Walking a nanobody across the surface of a carbon storage regulator

The target is a carbon storage regulator from Gimesia, a member of a family of small bacterial RNA-binding proteins that control gene expression after transcription. The sequence shown may be one domain of it.

Target sequence: MFVISRKTNESVFINELEVTVGWIRFNKVQLIIGFDDEIAPLEDILYESTKMEIGDEISIIAVHITKDKVRLGIDAPRGTRIDRSKGPES

The binder is a nanobody, a single antibody domain of 123 residues that reaches its target mainly through three loops, CDR1, CDR2 and CDR3. Residues are numbered sequentially along each chain, not by an antibody scheme.

Starting nanobody: QVQLVESGGGLVQAGGSLRLSCAASGATFELPFMTWFRQAPGKEREFVAAVNPEDGATTYLPSVKGRFTISRDNAKNTVYLQMSSLKPEDTAVYYCGGIFRKRGVTPTIRFYWGQGTQVTVSS

The site on the target combines strands with neighboring loops. Its greasy side chains include I33, F35, I39, L42, L46, M52 and I54, and among them sit the acidic residues E38, E43, D44, E53 and D56. In the starting model, the binder's CDR1 residues P32, F33 and T35 lay against the target's I39, A40 and L42. Its CDR3 did most of the work: I99, I109 and F111 covered the greasy patch, while R101, R103 and R110 met acidic residues or nearby backbone. The structures and the binding effects described here are all computed estimates, and only experiments could confirm them.

The first variant, T59R/R101Q, changed one residue in CDR2 and one in CDR3. The predicted effect of T59R/R101Q on binding was neutral, so the parent stayed as it was. T59 had only grazed the target's E38, whereas R59 lay against E38 and its side chain hydrogen-bonded to the backbone of D37. Q101 kept the arginine's side-chain hydrogen bond to the backbone of E43 and added one to D44. Glutamine is polar enough to make such bonds, which may be why the exchange was tolerated.

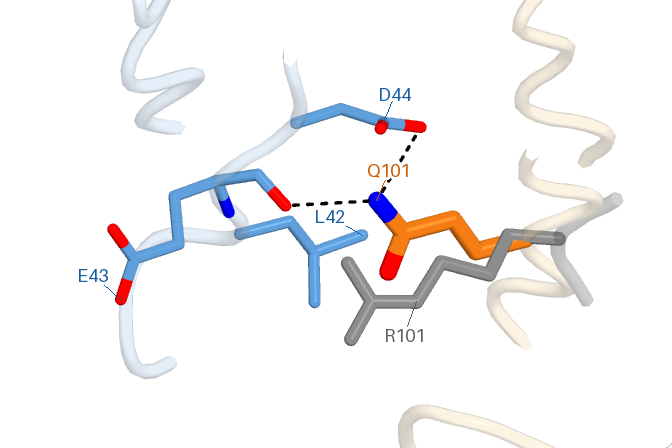
Close-up of R101Q near target residues L42, E43 and D44, with the old side chain in gray, the new one in orange and the target in blue. These views use one predicted model apiece and draw its polar contacts as dashes; only those that persist from model to model count as bonds in the text.

Next came P107E/F111I, both in CDR3. Against the target, this variant was predicted to perform far worse than the parent, which was retained. P107 had rested on D44, L46 and M52 and shared a backbone-to-backbone hydrogen bond with E53; F111 had covered F35, I54 and G55. Neither new residue could be placed reliably in the model. One likely problem is that E107 brought a negative charge toward the acidic D44 and E53, though the pair does not show how much each substitution cost.

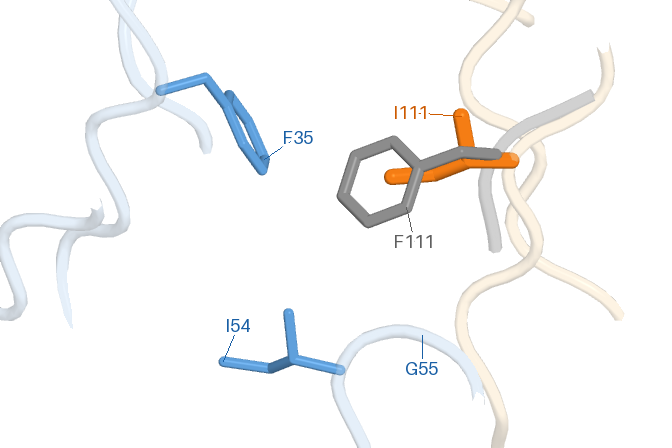
Close-up of F111I, laid onto the earlier design's pose, with target residues F35, I54 and G55.

The third variant, P32A/F33I, altered two neighbors in CDR1. Scoring placed it above the parent in predicted binding, and both substitutions were carried forward. P32 had touched L42, a contact that A32 did not hold steadily. F33 had rested on I39 and A40, while I33 reached I39 and L42. A compact, greasy isoleucine probably suited this patch, but the two changes were not tested apart.

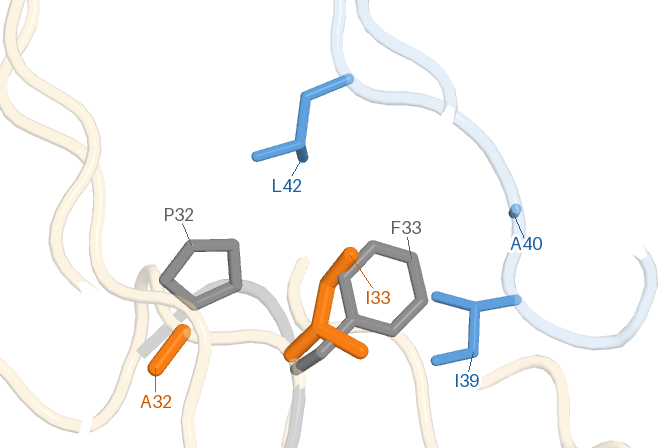
Close-up of P32A and F33I near target residues I39, A40 and L42.

R101N/F111K followed, again in CDR3. Annotation for this variant: strongly affinity-reducing by prediction, so the parent was unchanged. In the parent, R101 lay against L42 and its side chain hydrogen-bonded to the backbone of E43, while F111 covered F35, I54 and G55. The model gave no dependable position for N101 or K111. Placing a charged lysine where a phenylalanine had met greasy residues was probably unfavorable, although the shorter N101 may have contributed.

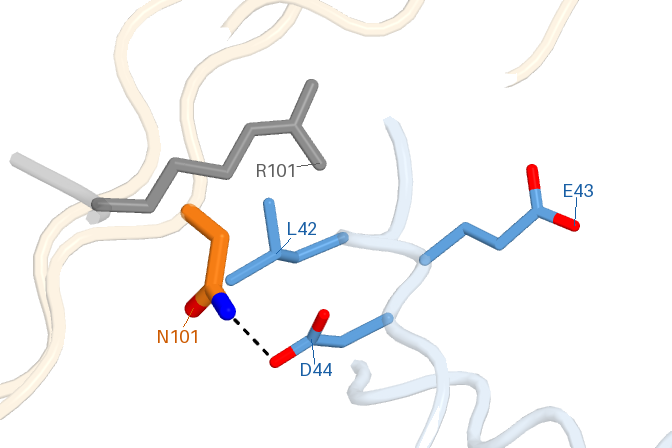
Close-up of R101N near target residues L42, E43 and D44.

I99S/R101N paired the same asparagine with a different CDR3 change. The predicted effect on binding was strongly detrimental, and the parent was kept. I99 had packed against F35 and I39, and R101 had made the contacts just described; neither replacement could be located with confidence. Serine is smaller and more polar than isoleucine, so it probably covered the greasy surface poorly. N101 had now appeared in two heavily penalized variants, but never alone.

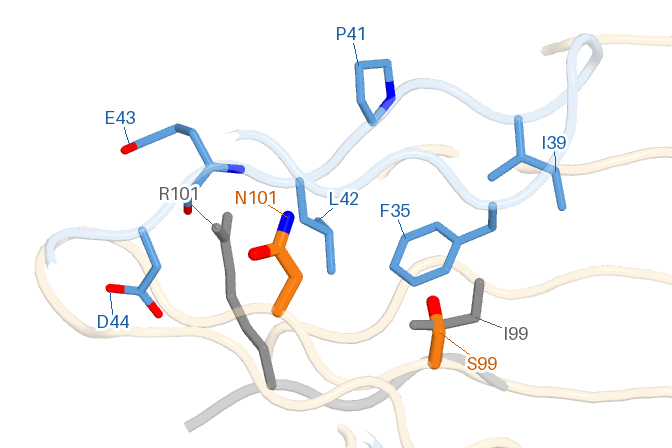
Close-up of I99S and R101N, laid onto the earlier design's pose, with target residues F35, I39, P41, L42, E43 and D44.

D55S/A57S moved to CDR2. Against the target, this variant was predicted to perform better than the parent, and it became the new parent. Neither position touched the target steadily before or after, so their own contacts do not explain the gain. Elsewhere, T59 settled against E38 and R101 formed a salt bridge with D44. Removing the negative charge of D55 may have eased the approach to a target surface rich in acids.

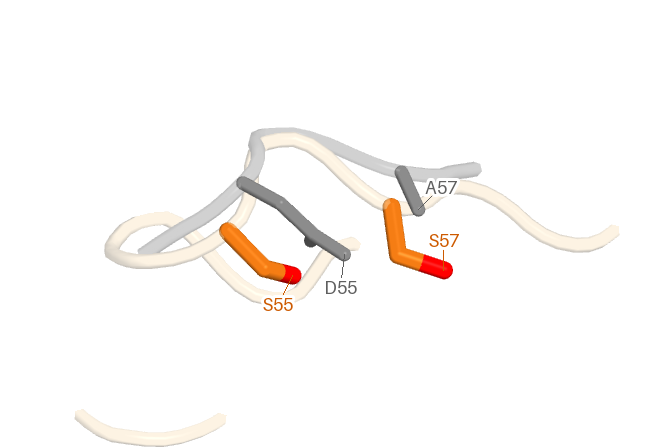
Close-up of D55S and A57S, with no target residue close enough to be drawn.

V105T/R110Y returned to CDR3. Scoring placed it far below the parent in predicted binding, so neither change was adopted. Residue 105 merely brushed the target in both versions, near K51. R110 had been much busier, with salt bridges to E53 and D56, a side-chain hydrogen bond to the backbone of G55, and packing on G55. Y110 kept the packing and a hydrogen bond to D56, but tyrosine is uncharged and cannot replace the salt bridges, a plausible reason for the drop. F111 also lost its contact with G55.

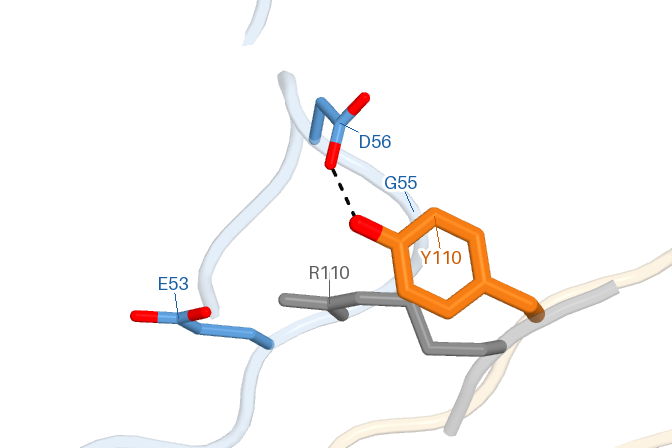
Close-up of R110Y near target residues E53, G55 and D56.

G104W/T106Y put two large aromatic residues into CDR3. Annotation: strongly affinity-reducing by prediction, and the parent stood. G104 had only brushed I45, and W104 found no steady contact. T106 had rested on K51 and E53, while Y106 moved to the target's I45 and Y47. The whole pose shifted: T35 and F47 exchanged their contacts with I39 and E38, respectively, for F35, and T59 lost its hydrogen bond to the backbone of E38. The added bulk probably did not fit the original arrangement.

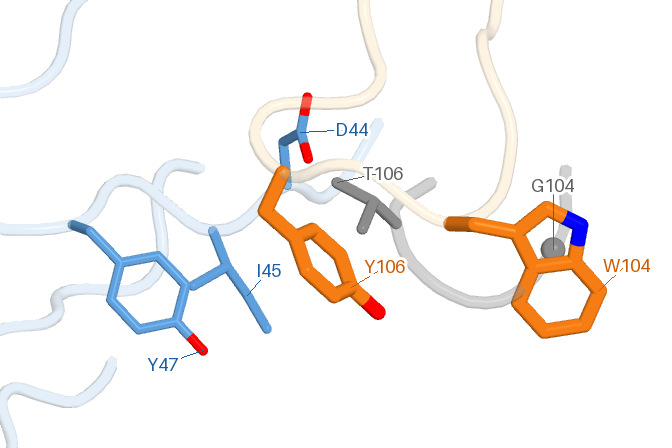
Close-up of G104W and T106Y, with the old binder laid onto the new pose, near target residues D44, I45 and Y47.

A50E/T108K changed one residue in CDR2 and one in CDR3. The predicted effect on binding was strongly detrimental, and the parent remained. Locally, the contacts looked respectable: E50 packed on I39 and its side chain hydrogen-bonded to the backbone of A40, where A50 had barely reached I39, and K108 still lay against E53 as T108 had. However, T35 lost I39, and T59 lost both its contacts with E38. An acidic E50 close to the target's E38 may have been repelled, though the pair leaves the cause open.

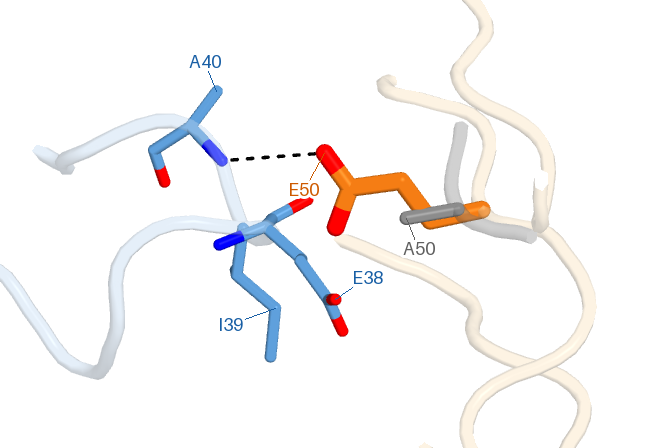
Close-up of A50E near target residues E38, I39 and A40.

I99M/R101Y came next, both in CDR3. Against the target, the variant was predicted to perform far worse than the parent, which was not changed. I99 had packed on F35, while R101 had bonded to the backbone of E43 and formed a salt bridge with D44. Neither M99 nor Y101 could be placed securely. Methionine is still greasy, so the loss of arginine's positive charge beside D44 is the plainer suspect, but the variant cannot separate the two.

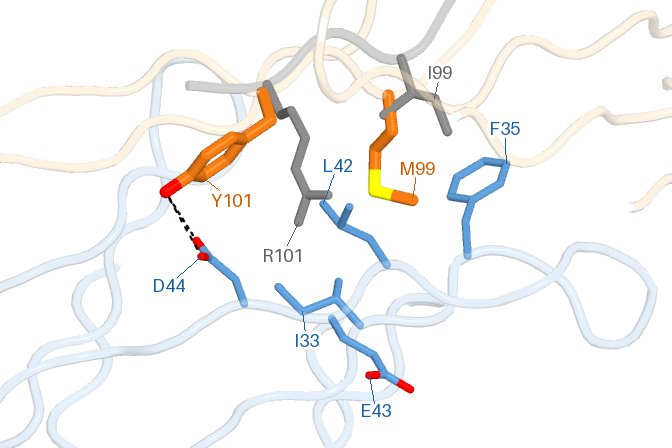
Close-up of I99M and R101Y near target residues I33, F35, L42, E43 and D44.

P53L/T108I joined a CDR2 substitution to one in CDR3. Scoring placed it above the parent in predicted binding, and both changes were carried forward. Residue 53 had no steady contact in either form. I108 lay against E53 just as T108 had, while N52 gained packing on A40 and a side-chain hydrogen bond to its backbone. T106 lost its contacts with K51 and E53. The new N52 contacts may have helped, but the contacts do not show which substitution mattered.

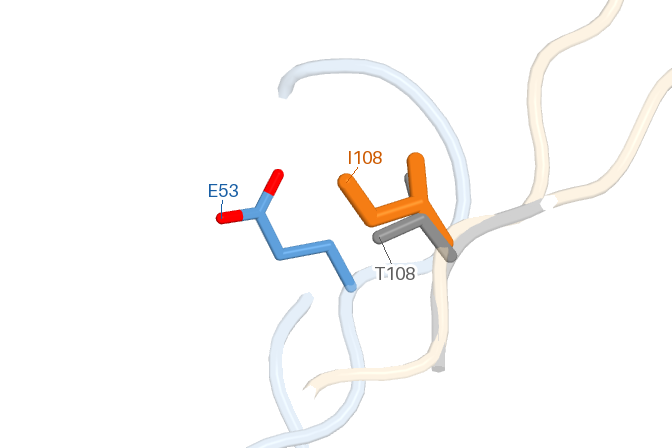
Close-up of T108I near target residue E53.

T106L/I109G altered two more CDR3 positions. Annotation: strongly affinity-reducing by prediction, so the parent was kept. T106 now only grazed K51. I109, by contrast, packed on I33, F35 and I54, and its backbone hydrogen-bonded with the backbones of E53 and G55. Neither new residue had a trustworthy position. Glycine has no side chain with which to fill the greasy patch, which probably hurt, though L106 was changed at the same time.

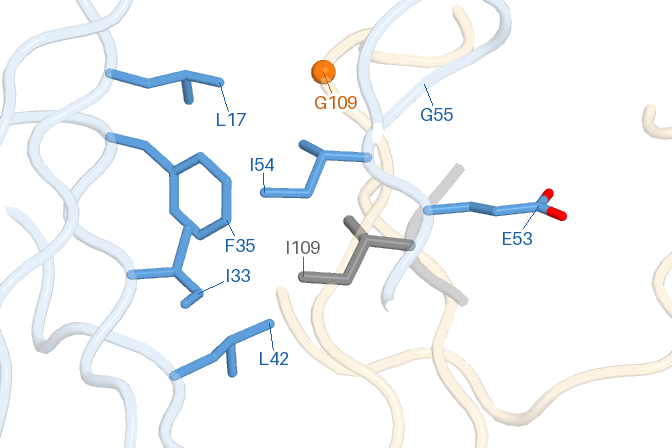
Close-up of I109G, laid onto the earlier design's pose, with target residues L17, I33, F35, L42, E53, I54 and G55.

A32Y/R110M combined CDR1 with CDR3. The predicted effect on binding was strongly detrimental, and the parent stayed in place. Y32 touched L42, as A32 had. M110 kept only the packing on G55, giving up the salt bridges to E53 and D56 and the hydrogen bond to the backbone of G55. T106 regained K51 and E53 and I109 reached L42, but I33 lost L42 and N52 lost A40. The missing positive charge at 110 is a reasonable explanation, with some doubt left by Y32.

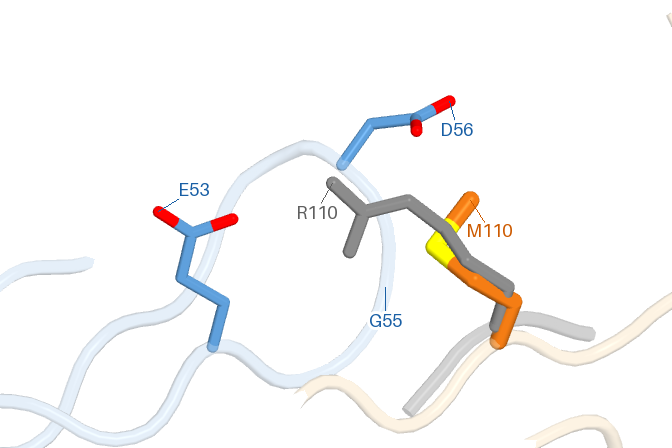
Close-up of R110M near target residues E53, G55 and D56.

I33W/R101Y also spanned CDR1 and CDR3. Against the target, it was predicted to perform far worse than the parent, which was retained. I33 had touched F35, I39 and L42, while W33 rested on I39 and A40. Y101 packed on L42 but lacked the arginine's hydrogen bond to the backbone of E43 and its salt bridge with D44. N52 also lost its contacts with A40. Tryptophan may have been too large for the space isoleucine occupied, but the change at 101 could equally have contributed.

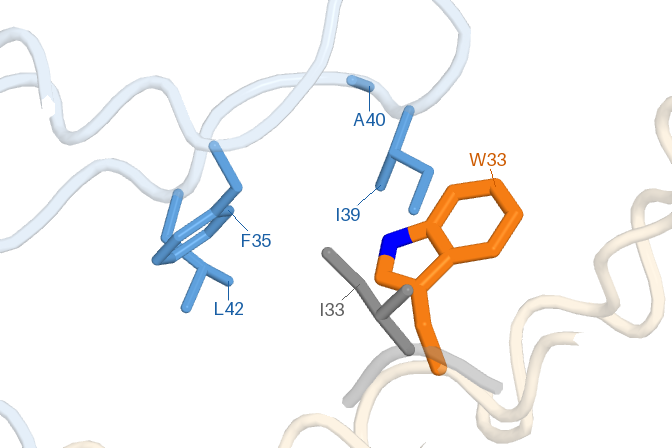
Close-up of I33W near target residues F35, I39, A40 and L42.

G104R/R110Y brought back the tyrosine at 110 with a new partner in CDR3. Scoring placed it far below the parent in predicted binding, and neither change was adopted. G104 had only brushed I45, whereas R110 held its salt bridges to E53 and D56 and its contacts with G55. The model settled on no clear position for either replacement. As before, an uncharged tyrosine could not supply those salt bridges, though R104 may have added trouble of its own.

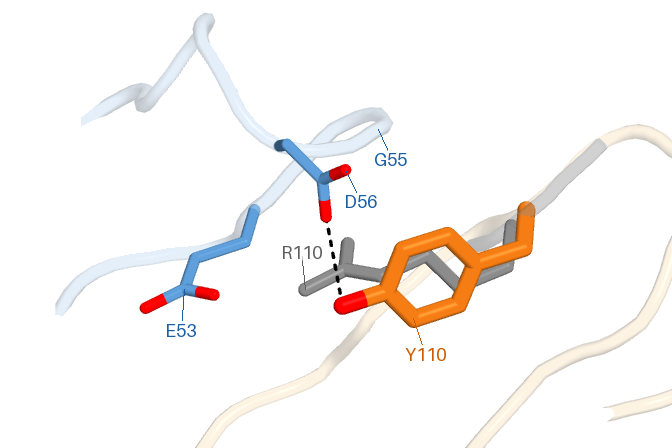
Close-up of R110Y near target residues E53, G55 and D56.

I33V/R103S tested a smaller change in CDR1 alongside one in CDR3. Annotation: affinity-reducing by prediction, a plain loss rather than a large one, and the parent was unchanged. V33 kept I39 but lost F35 and L42. R103 had been only grazing E43 and D44, and S103 grazed D44 alone. Valine is slightly smaller than isoleucine, which may explain the lost coverage, though serine also removed a positive charge near acidic residues.

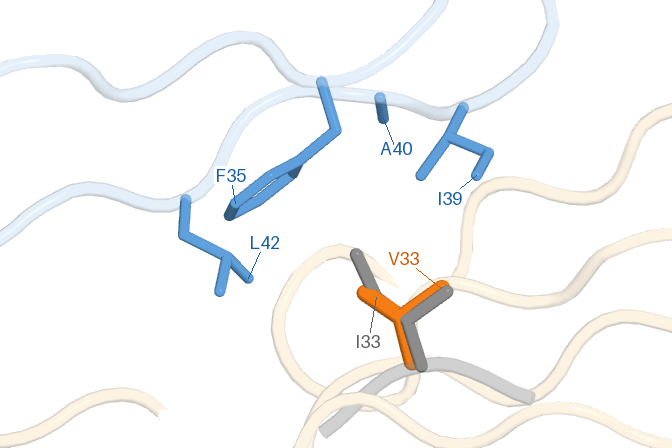
Close-up of I33V near target residues F35, I39, A40 and L42.

R101G/R110A removed two CDR3 arginines at once. The predicted effect on binding was strongly detrimental, and the parent was kept. R101 had bonded to the backbone of E43 and paired with D44; R110 had paired with E53 and D56 and bonded to the backbone of G55. Neither small replacement was positioned confidently. Losing two positive charges opposite acidic residues probably accounts for much of the drop, without showing how it divides between them.

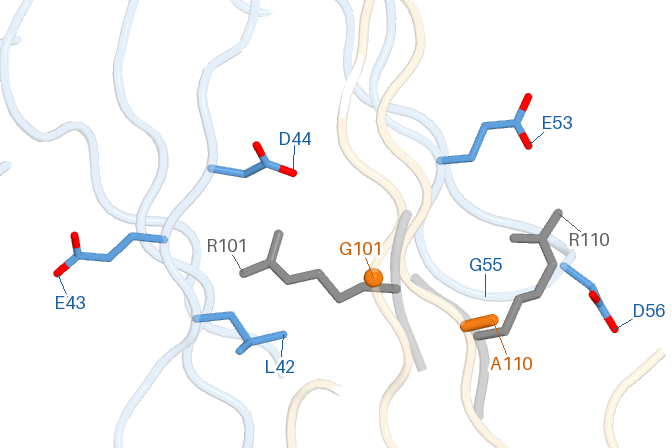
Close-up of R101G and R110A near target residues L42, E43, D44, E53, G55 and D56.

S55D/I99R restored the aspartate in CDR2 and placed an arginine in CDR3. Against the target, the variant was predicted to perform far worse than the parent, which was left as it was. S55 had brushed A40, and D55 made no steady contact. I99 had packed on F35, while R99 only skimmed L42, D44, M52 and E53. The pose shifted, I33 lost F35 and I39, and N52 lost its hydrogen bond to the backbone of A40. A large charged side chain probably suited the greasy spot at F35 badly, though D55 may also have contributed.

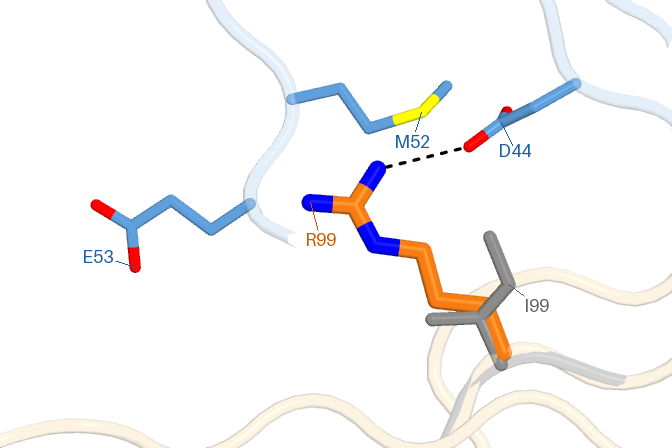
Close-up of I99R, with the old binder laid onto the new pose, near target residues D44, M52 and E53.

The best design overall was therefore the parent that emerged from P53L/T108I. It carries P32A, F33I, P53L, D55S, A57S and T108I, and its predicted binding is far better than that of the starting nanobody.

Final nanobody: QVQLVESGGGLVQAGGSLRLSCAASGATFELAIMTWFRQAPGKEREFVAAVNLESGSTTYLPSVKGRFTISRDNAKNTVYLQMSSLKPEDTAVYYCGGIFRKRGVTPIIRFYWGQGTQVTVSS

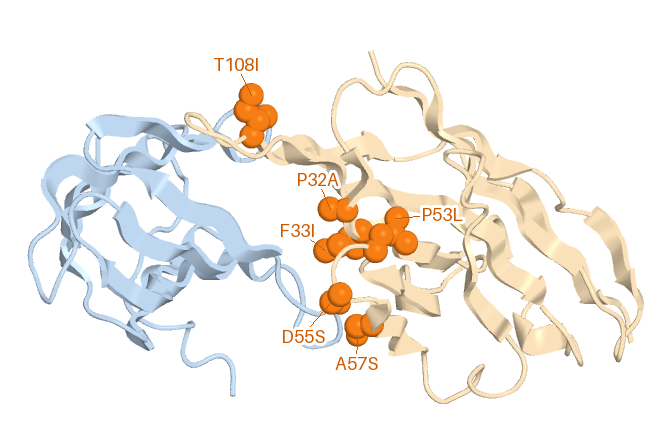
The whole final complex, with the target in pale blue, the binder in pale orange and the side chains that differ from the start shown as orange spheres.

Taken together, the predictions favor a binder that covers this target's greasy patch and answers its acids with positive charge. In CDR3, they favor isoleucine at 99 and 109 and phenylalanine at 111, facing F35 and its neighbors. Every replacement tried at these positions fell far behind, though always with a second change. R110 has the strongest case among the charged residues: tyrosine, methionine and alanine all accompanied large losses, and the arginine meets E53, D56 and G55. R101 serves E43 and D44. Asparagine, tyrosine and glycine there came with large losses, while glutamine held level in the starting background, so a side chain able to hydrogen-bond may sometimes suffice.

In CDR1, the predictions favor a mid-sized greasy residue at 33. Isoleucine arrived with a gain, whereas valine and tryptophan came with losses. In CDR2, serines at 55 and 57 appeared in a favorable pair, and alanine at 50 looks safer than glutamate. P107 is best left alone on present evidence, as is G104, where bulky replacements appeared only in poor variants. Isoleucine at 108 came with a gain and lysine with a large loss, but both had partners. What to avoid, then, is added acid near the target's own acids, polar or charged residues against its greasy patch, and the loss of the arginines. Since nearly all these changes were tested in pairs, single substitutions would be the natural way to sharpen each lesson.